Interviewer: What surface does the binder cover?

Designer: A largely helical face of a flagellar basal body rod protein N-terminal domain-containing protein from Pseudomonadota. Its middle is hydrophobic, with polar and charged side chains around the rim.

Interviewer: The target reads: MNDIASISQTLVNAMNIQDMRVKVASMNVANLNVPGSKGVFFDYKHLMKDVSLQNLAYNQVSMSKYQSNIPLSSIKLDEQTFEAVTASGRYQGIAEMLNRSYGLMQLAIQGKEF

The starting design, a 67-residue minibinder, reads: MISKKKKKKILEALIEISKIRIKLLKIVYDDDDDDDDDDDNVAILAMFVQSLLKIIEEHKEAIKKLS

Co-folded model of the target and the binder:
């Protein structure tokens, strides 16, 4: 297995997982006042472990395996808000560092200092 | 036809990219709040970091050979 390809895939997987964390938290918040609705638990830690150990791309995995319905009464607004903010921050941090990596290579190809 | 100077710059960029990847992997796998065993995350992180450190050393050696 190409270690660089596996590392790159892991970082892309991590970004996609953070995006899904935001989506799940947002859905839980939107449903808090909807009678008869259910909450969703997203087991992102096990998803990340599984894709890393099995060397899978995010799009090769069924998200339904890592999402389960939970009682809406177990959903707390402040916890979901914190989840969304945290996941969004991680997504942005990873994206910024990947963009920085791309920029470093472009400067090197052009022969510029960095 | 890549000059020695341009080849050195590319190797230096690859070293810096590898350092950034180590930082990113620590963010990805350094999650303190878990109800699962952290041993797998530690092992995965260690494996990836070791690979990146080896790549960094190989690129540093290649720069030395460019003289």
């Amino acid at each position: 297995m190409n270690d660089i390809a596996s590392i790159s895939q892991t970082l892309v997987n991590a970004m996609n997982i953070q995006d899904m964390r935001v989506k799940v938290a947002s859905m839980n918040v939107a449903n808090l006042n909807v009678p008869g609705s259910k909450g969703v638990f997203f087991d992102y830690k096990h998803l990340m472990k599984d894709v890393s150990l099995q060397n899978l791309a995010y799009n090769q995995v069924s998200m339904s395996k890592y999402q389960s319905n939970i009682p809406l009464s177990s959903i707390k607004l402040d916890e979901q808000t914190f989840e969304a903010v945290t996941a969004s921050g991680r997504y942005q941090g990873i994206a910024e560092m990947l963009n920085r990596s791309y920029g470093l290579m472009q400067l090197a190809i052009q022969g510029k200092e960095f | 036809m890549i000059s020695k100077k341009k080849k050195k710059k590319i190797l230096e960029a690859l070293i810096e990219i590898s350092k950034i990847r180590i930082k990113l992997l620590k963010i990805v796998y350094d999650d303190d709040d878990d109800d699962d065993d952290d041993d797998d995350n530690v092992a995965i992180l260690a494996m990836f970091v070791q690979s990146l450190l080896k790549i960094i050393e190989e690129h540093k050696e290649a720069i030395k050979k460019l003289s």

How much of what follows is measured?

Designer: None of it; the structures and binding outcomes are all predictions. Each mutant is compared with the working design, the best one so far.

Interviewer: Take the binder's Ile55 to Val. The isoleucine, in the second helix, rests against the target's Ile4.

Designer: Computed binding holds steady, so the starting design stays. The shorter valine only grazes Ile4, suggesting this contact contributes little.

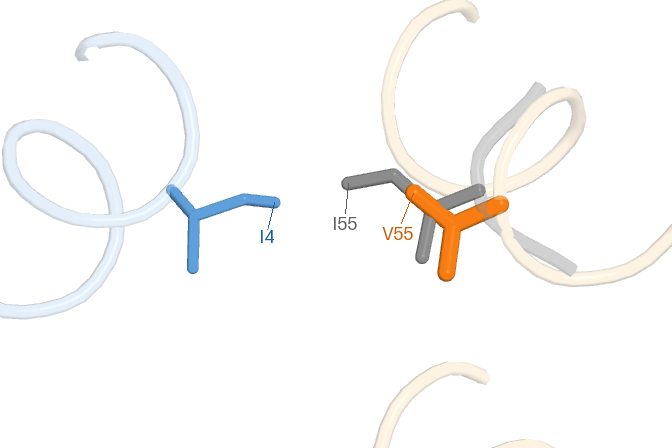
Ile55 to Val beside the target's Ile4, with the old side chain gray, the new one orange and target residues blue. Dashes in these pictures mark polar contacts in a single prediction; the text goes by what most predictions agree on, which may be fewer bonds.

Interviewer: And Leu14 to Glu, in the binder's first helix, where leucine lies against the target's Met105?

Designer: Computed binding goes up, and Glu14 enters the working design. It still touches Met105, while the binder's Tyr29 trades packing against the target's Thr10 for a hydrogen bond. Glutamate may keep its carbon stem on the methionine and its charge in water, but the contacts don't clearly explain the gain.

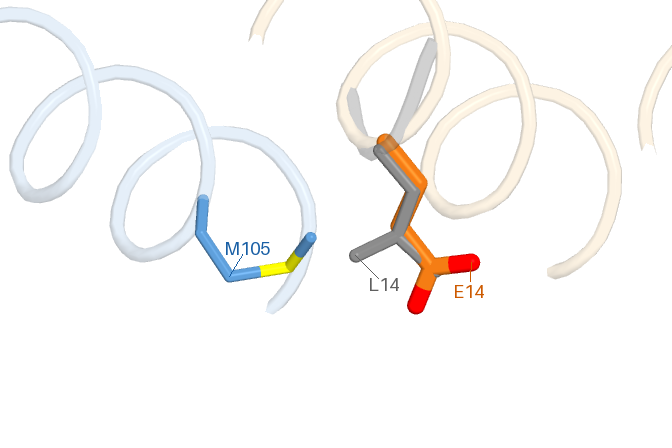
Leu14 to Glu beside the target's Met105.

Interviewer: What about Arg21 to Phe? That arginine, midway along the first helix, touches the target's Ile7.

Designer: Up goes computed binding, by a large margin, and Phe21 is carried forward. The ring nestles among the target's Ile4, Ile7, Ser8, Leu11 and Leu98. This mostly hydrophobic pocket probably suits a broad, uncharged ring much better than a flexible, charged chain.

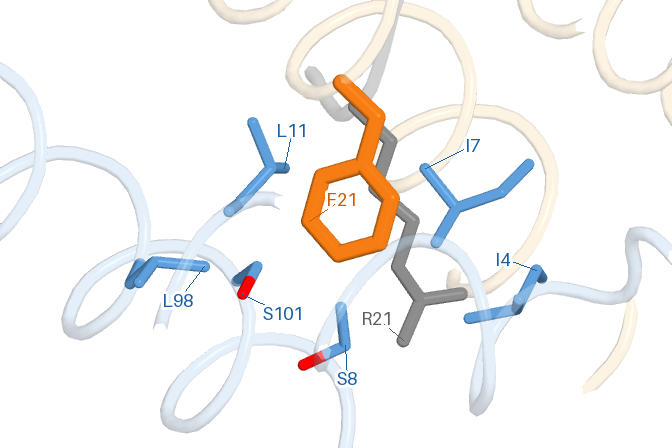
Arg21 to Phe among the target's Ile4, Ile7, Ser8, Leu11, Leu98 and Ser101.

Interviewer: In the binder's second helix, Phe48 covers the target's Asn2, Ile7 and Thr10. What does Phe48 to Lys do?

Designer: It sends computed binding down, so phenylalanine stays. Lysine reaches Ile7 and Thr10 but loses Asn2, and its slender, charged chain is probably a poorer cover for this patch.

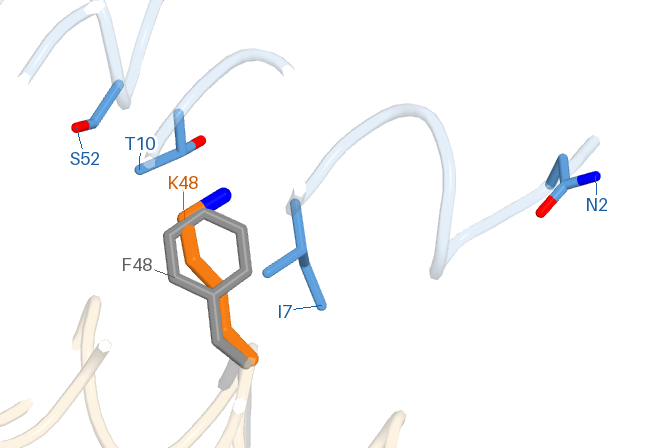
Phe48 to Lys near the target's Asn2, Ile7, Thr10 and Ser52.

Interviewer: Suppose Leu25 to Arg comes with Phe48 to Ile. The binder's Leu25 sits on the target's Ile7 and Leu11, and Phe48 shares Ile7.

Designer: Computed binding goes down sharply, and neither is kept. Arg25 finds no stable partner on the target, and Ile48 just brushes Ile7 and Thr10. Thinner packing around Ile7 is a likely cause, though the substitutions can't be judged separately.

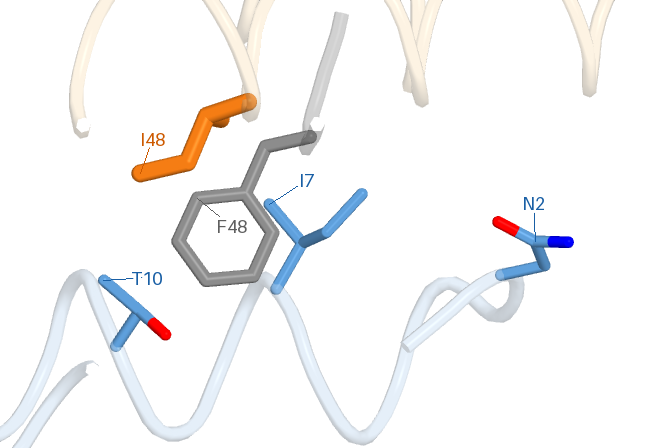
Phe48 to Ile near the target's Asn2, Ile7 and Thr10.

Interviewer: How about Phe21 to Gly, where the binder's ring fills the pocket by the target's Leu11 and Leu98?

Designer: Computed binding goes far down, and Phe21 remains. The mutant cannot be placed reliably on the target. Glycine presumably leaves the pocket empty, and may also loosen the helix.

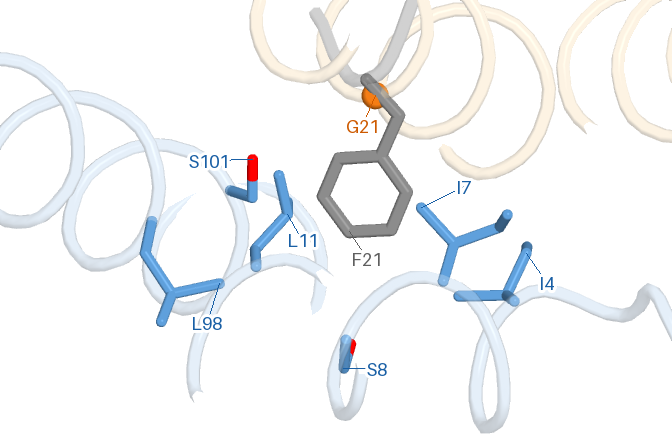
Phe21 to Gly among the target's Ile4, Ile7, Ser8, Leu11, Leu98 and Ser101.

Interviewer: Early in the first helix, the binder's Lys6 touches the target's Ile109 and hydrogen bonds to its backbone. Lys6 to Gln?

Designer: There is no real change in computed binding, and lysine stays. Glutamine keeps those contacts and adds a hydrogen bond to the backbone of the target's Ala108. A neutral polar group seems to serve as well as a charged one.

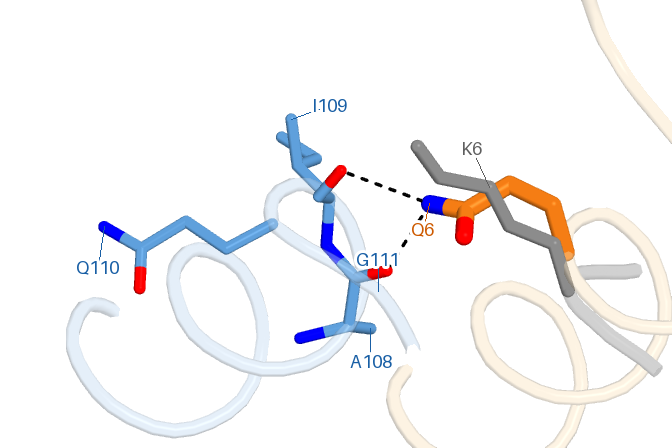
Lys6 to Gln near the target's Ala108, Ile109, Gln110 and Gly111.

Interviewer: And Phe48 to Trp, at the binder's contact with the target's Asn2, Ile7 and Thr10?

Designer: With tryptophan, computed binding goes down, so it is dropped. The larger ring retains Ile7 and Thr10 and reaches the target's Ser52, but loses Asn2. Shape may matter here more than simply being aromatic.

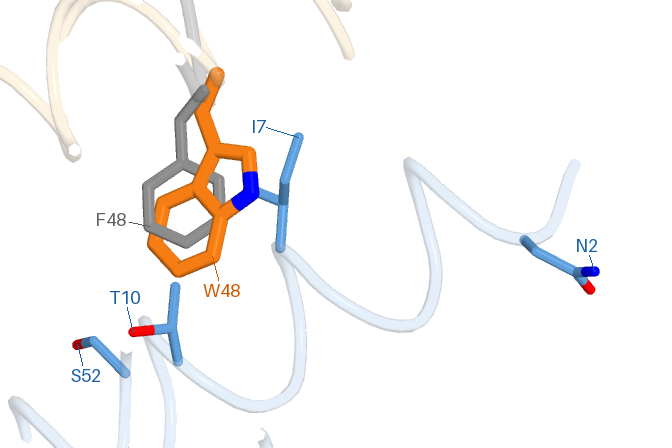
Phe48 to Trp near the target's Asn2, Ile7, Thr10 and Ser52.

Interviewer: What happens with Phe21 to Tyr, in the pocket whose lining includes the target's Ser8?

Designer: Computed binding stays level, and the working design keeps phenylalanine. Tyrosine packs against the same residues and hydrogen bonds to Ser8. That bond may only repay the cost of taking the hydroxyl out of water.

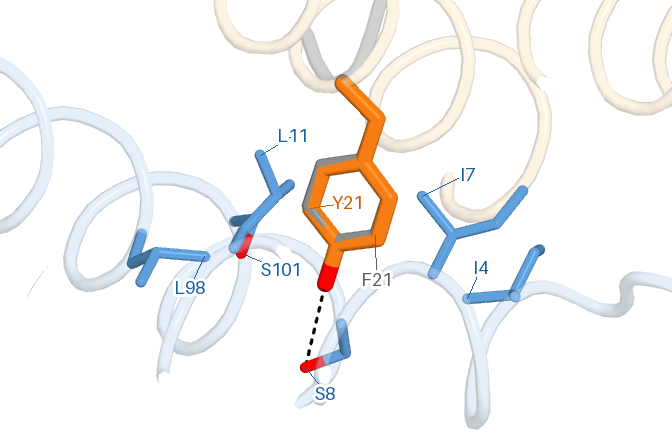
Phe21 to Tyr among the target's Ile4, Ile7, Ser8, Leu11, Leu98 and Ser101.

Interviewer: The binder's Asn41, in the second helix, skims the target's Lys49. What of Asn41 to Gln?

Designer: It leaves computed binding about where it was and isn't adopted. Glutamine skims the target's Lys45 instead, so both amides appear peripheral.

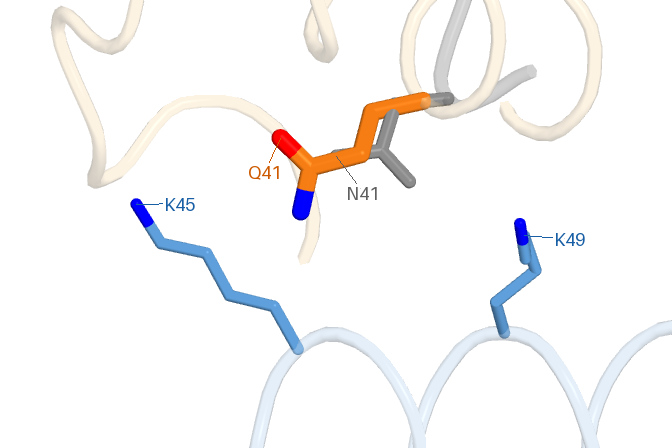
Asn41 to Gln near the target's Lys45 and Lys49.

Interviewer: Consider Phe21 to Val, replacing the ring that spans the target's Ile4, Ile7, Leu11 and Leu98.

Designer: Computed binding goes down steeply, with no dependable bound arrangement, so Phe21 stays. Being hydrophobic is apparently not enough: valine is probably too short to fill the space that either ring occupies.

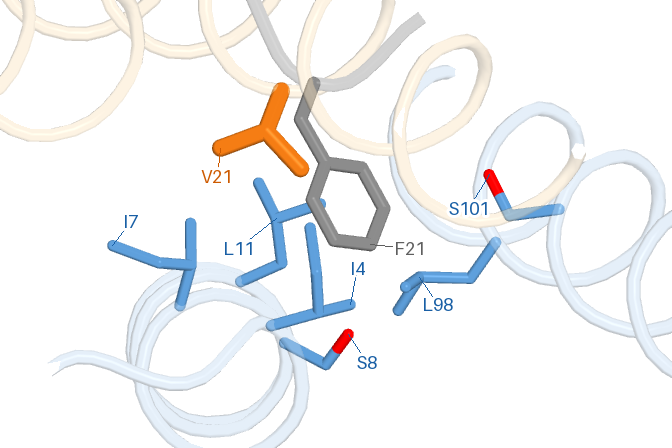
Phe21 to Val among the target's Ile4, Ile7, Ser8, Leu11, Leu98 and Ser101.

Interviewer: And Lys23 to Ala? This first-helix lysine leans on the target's Met97.

Designer: Computed binding hardly moves, and the working design is unchanged. Alanine makes no lasting contact with the target, so the lysine's touch looks dispensable.

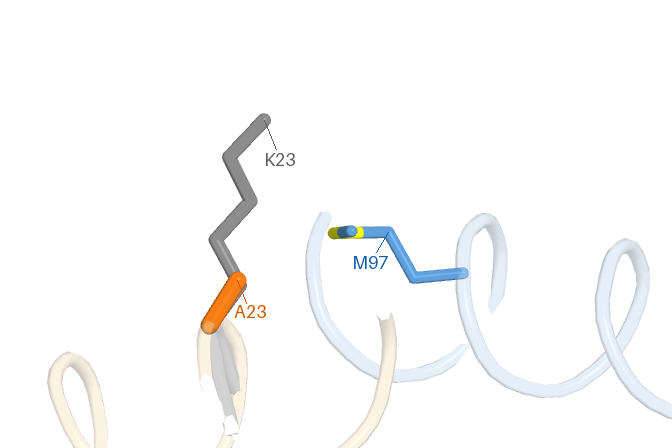
Lys23 to Ala beside the target's Met97.

Interviewer: The binder's Leu52, in the second helix, meets the target's Ile7. How does Leu52 to Val fare?

Designer: Computed binding goes down a long way, and leucine is retained. Valine still touches Ile7, but the binder's Glu14 loses the target's Ile4, and Phe21 loses the target's Leu98. The shorter, branched side chain may alter how the binder's helices sit together, disturbing packing elsewhere.

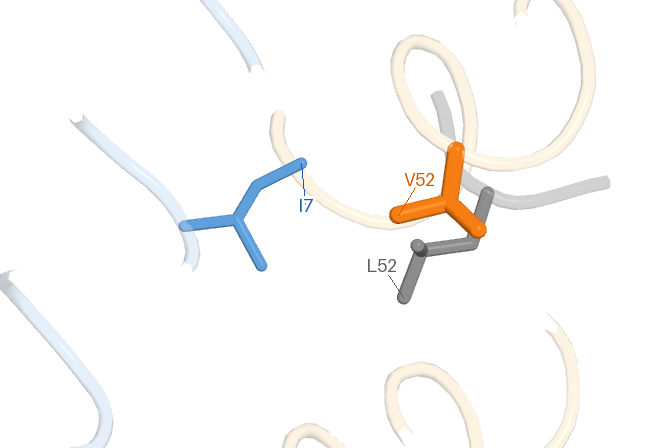
Leu52 to Val beside the target's Ile7.

Interviewer: Take Ile17 to Gln with Leu25 to Tyr, both in the first helix. Ile17 lies on the target's Ser101, Leu104 and Met105, and Leu25 on its Ile7 and Leu11.

Designer: Together they drive computed binding far down and are discarded. No trustworthy placement emerges. Glutamine may be too polar or tyrosine too bulky, but this mutant can't tell us which matters.

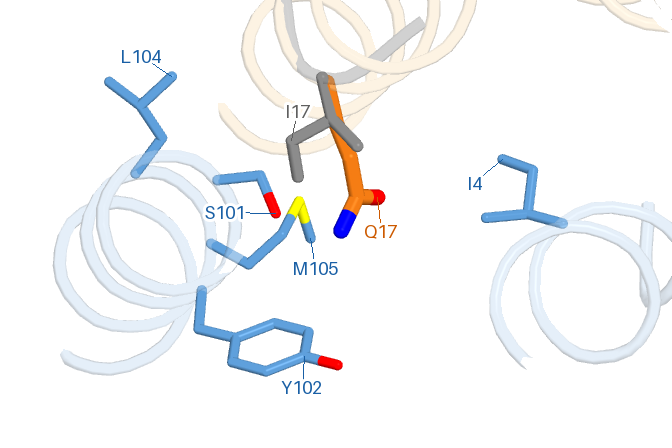
Ile17 to Gln near the target's Ile4, Ser101, Tyr102, Leu104 and Met105.

Interviewer: What about Tyr29 to Phe with Phe48 to Glu? The binder's Tyr29 touches the target's Met48 and hydrogen bonds to its Ser52, while Phe48 covers its Asn2, Ile7 and Thr10.

Designer: For this pair computed binding goes down, and both original residues stay. Phe29 keeps Met48 but has no hydroxyl for Ser52, and Glu48 scarcely reaches its patch. Either loss could contribute.

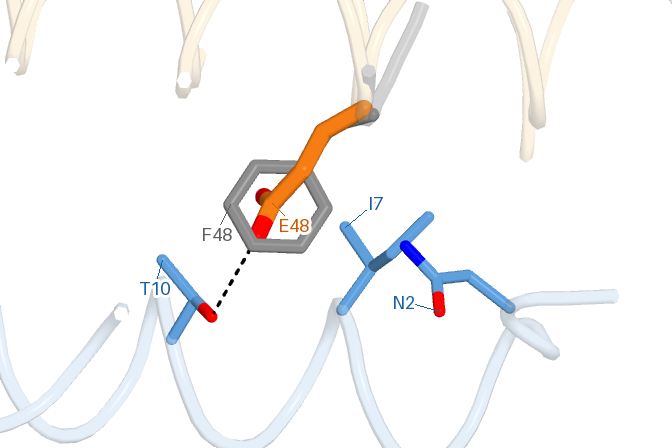
Phe48 to Glu near the target's Asn2, Ile7 and Thr10.

Interviewer: In the first helix, Ala13 lightly touches the target's Leu104, Met105 and Ala108. Ala13 to Phe?

Designer: Computed binding goes down, so alanine stays. The ring packs against the target's Leu104, Leu107 and Ala108, but the binder's Lys6 loses its hold on the target's Ile109, and Glu14 leaves the target's Met105. The bulk probably pries neighboring contacts apart.

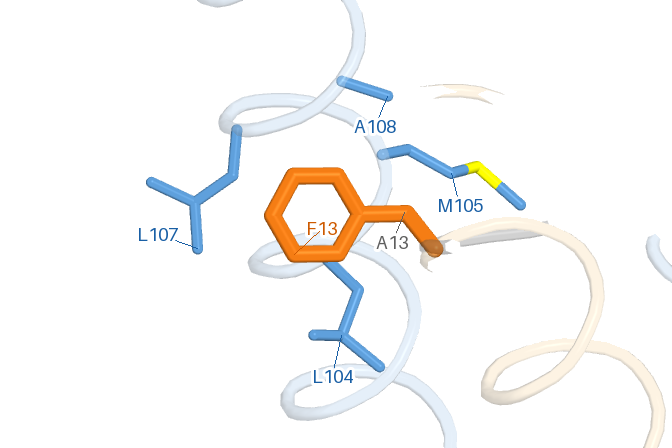
Ala13 to Phe near the target's Leu104, Met105, Leu107 and Ala108.

Interviewer: And Ala13 to Val at that same spot, together with Asp38 to Gly? The binder's Asp38, in the second helix, grazes the target's Lys49.

Designer: The pair makes little difference to computed binding and isn't kept. Val13 settles against the target's Leu104, Met105 and Ala108, while Gly38 has no persistent contact. The binder's Ile17 and Ile20 lose some packing, perhaps offsetting any gain.

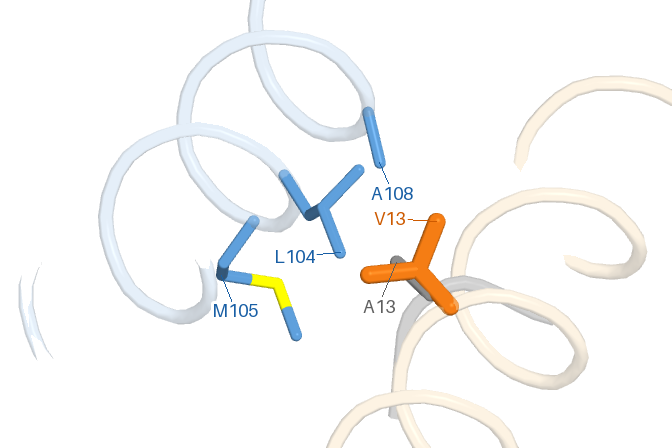
Ala13 to Val, from the paired mutant, near the target's Leu104, Met105 and Ala108.

Interviewer: What about Ala13 to Val alone, where alanine just reaches that trio of target residues?

Designer: Again computed binding is essentially unchanged, and Ala13 remains. Valine makes the same contacts, and Ile17 and Ile20 again give some up. The site seems to tolerate modest growth, and the matching outcomes suggest Asp38 matters little.

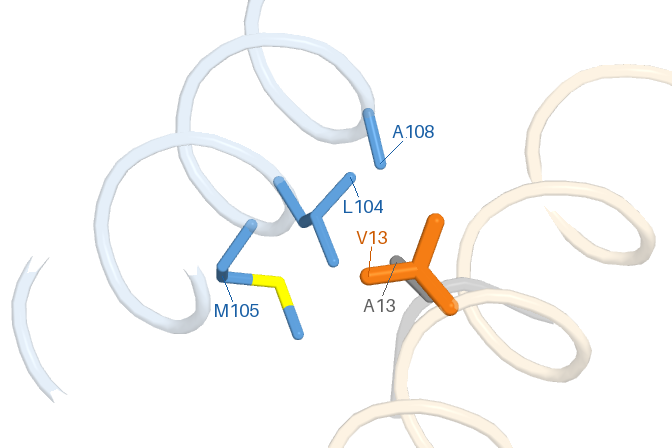
Ala13 to Val near the target's Leu104, Met105 and Ala108.

Interviewer: Take Ile2 to Leu with Lys23 to Pro. The binder's Ile2, in its opening loop, has no regular target contact, and Lys23 rests on the target's Met97.

Designer: Computed binding goes up, and both join the working design. Neither new residue holds onto the target. Elsewhere, the binder's Lys9 gains a salt bridge to the target's Glu113, Ile27 packs against the target's Arg90, and Tyr29 against its Thr10, while a few other contacts fade. Proline might bend the first helix, but the contacts don't settle the cause, and neither substitution can take sole credit.

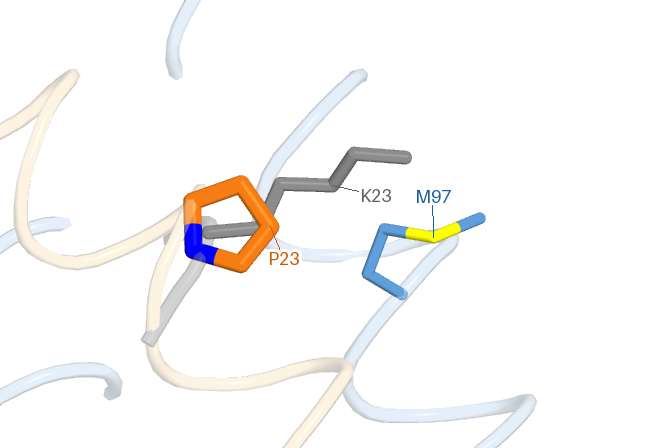
Lys23 to Pro beside the target's Met97.

Interviewer: Which design comes out best overall?

Designer: That one, combining Ile2 to Leu, Leu14 to Glu, Arg21 to Phe and Lys23 to Pro. Its computed binding is far above the start's, and its interface is predicted with confidence.

Its sequence is: MLSKKKKKKILEAEIEISKIFIPLLKIVYDDDDDDDDDDDNVAILAMFVQSLLKIIEEHKEAIKKLS

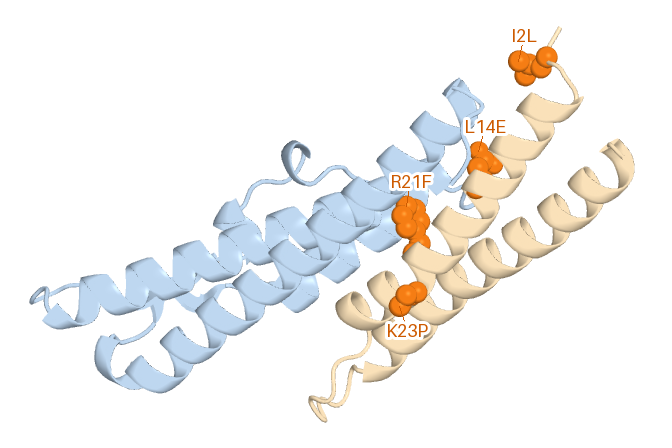
The whole final complex, with the target pale blue, the binder pale orange and side chains that differ from the start as orange spheres.

Interviewer: So what does this target want from a binder?

Designer: The predictions favor, above all, phenylalanine or tyrosine at binder position 21, filling the pocket formed by the target's Ile4, Ile7, Ser8, Leu11 and Leu98. They favor the binder's Phe48 and Leu52 over the target's Ile7. The binder's Ile17, Ile20, Leu24 and Leu25 extend the hydrophobic face, though none is tested alone.

At the binder's edges, they favor glutamate over leucine at 14, a small residue at 13, and lysine or glutamine at 6. In the model, binder aspartates pair with the target's Lys45 and Lys49, and the binder's Lys9 with the target's Glu113. The predictions argue against a small side chain or arginine at 21, lysine or tryptophan at 48, valine at 52, and a bulky ring at 13.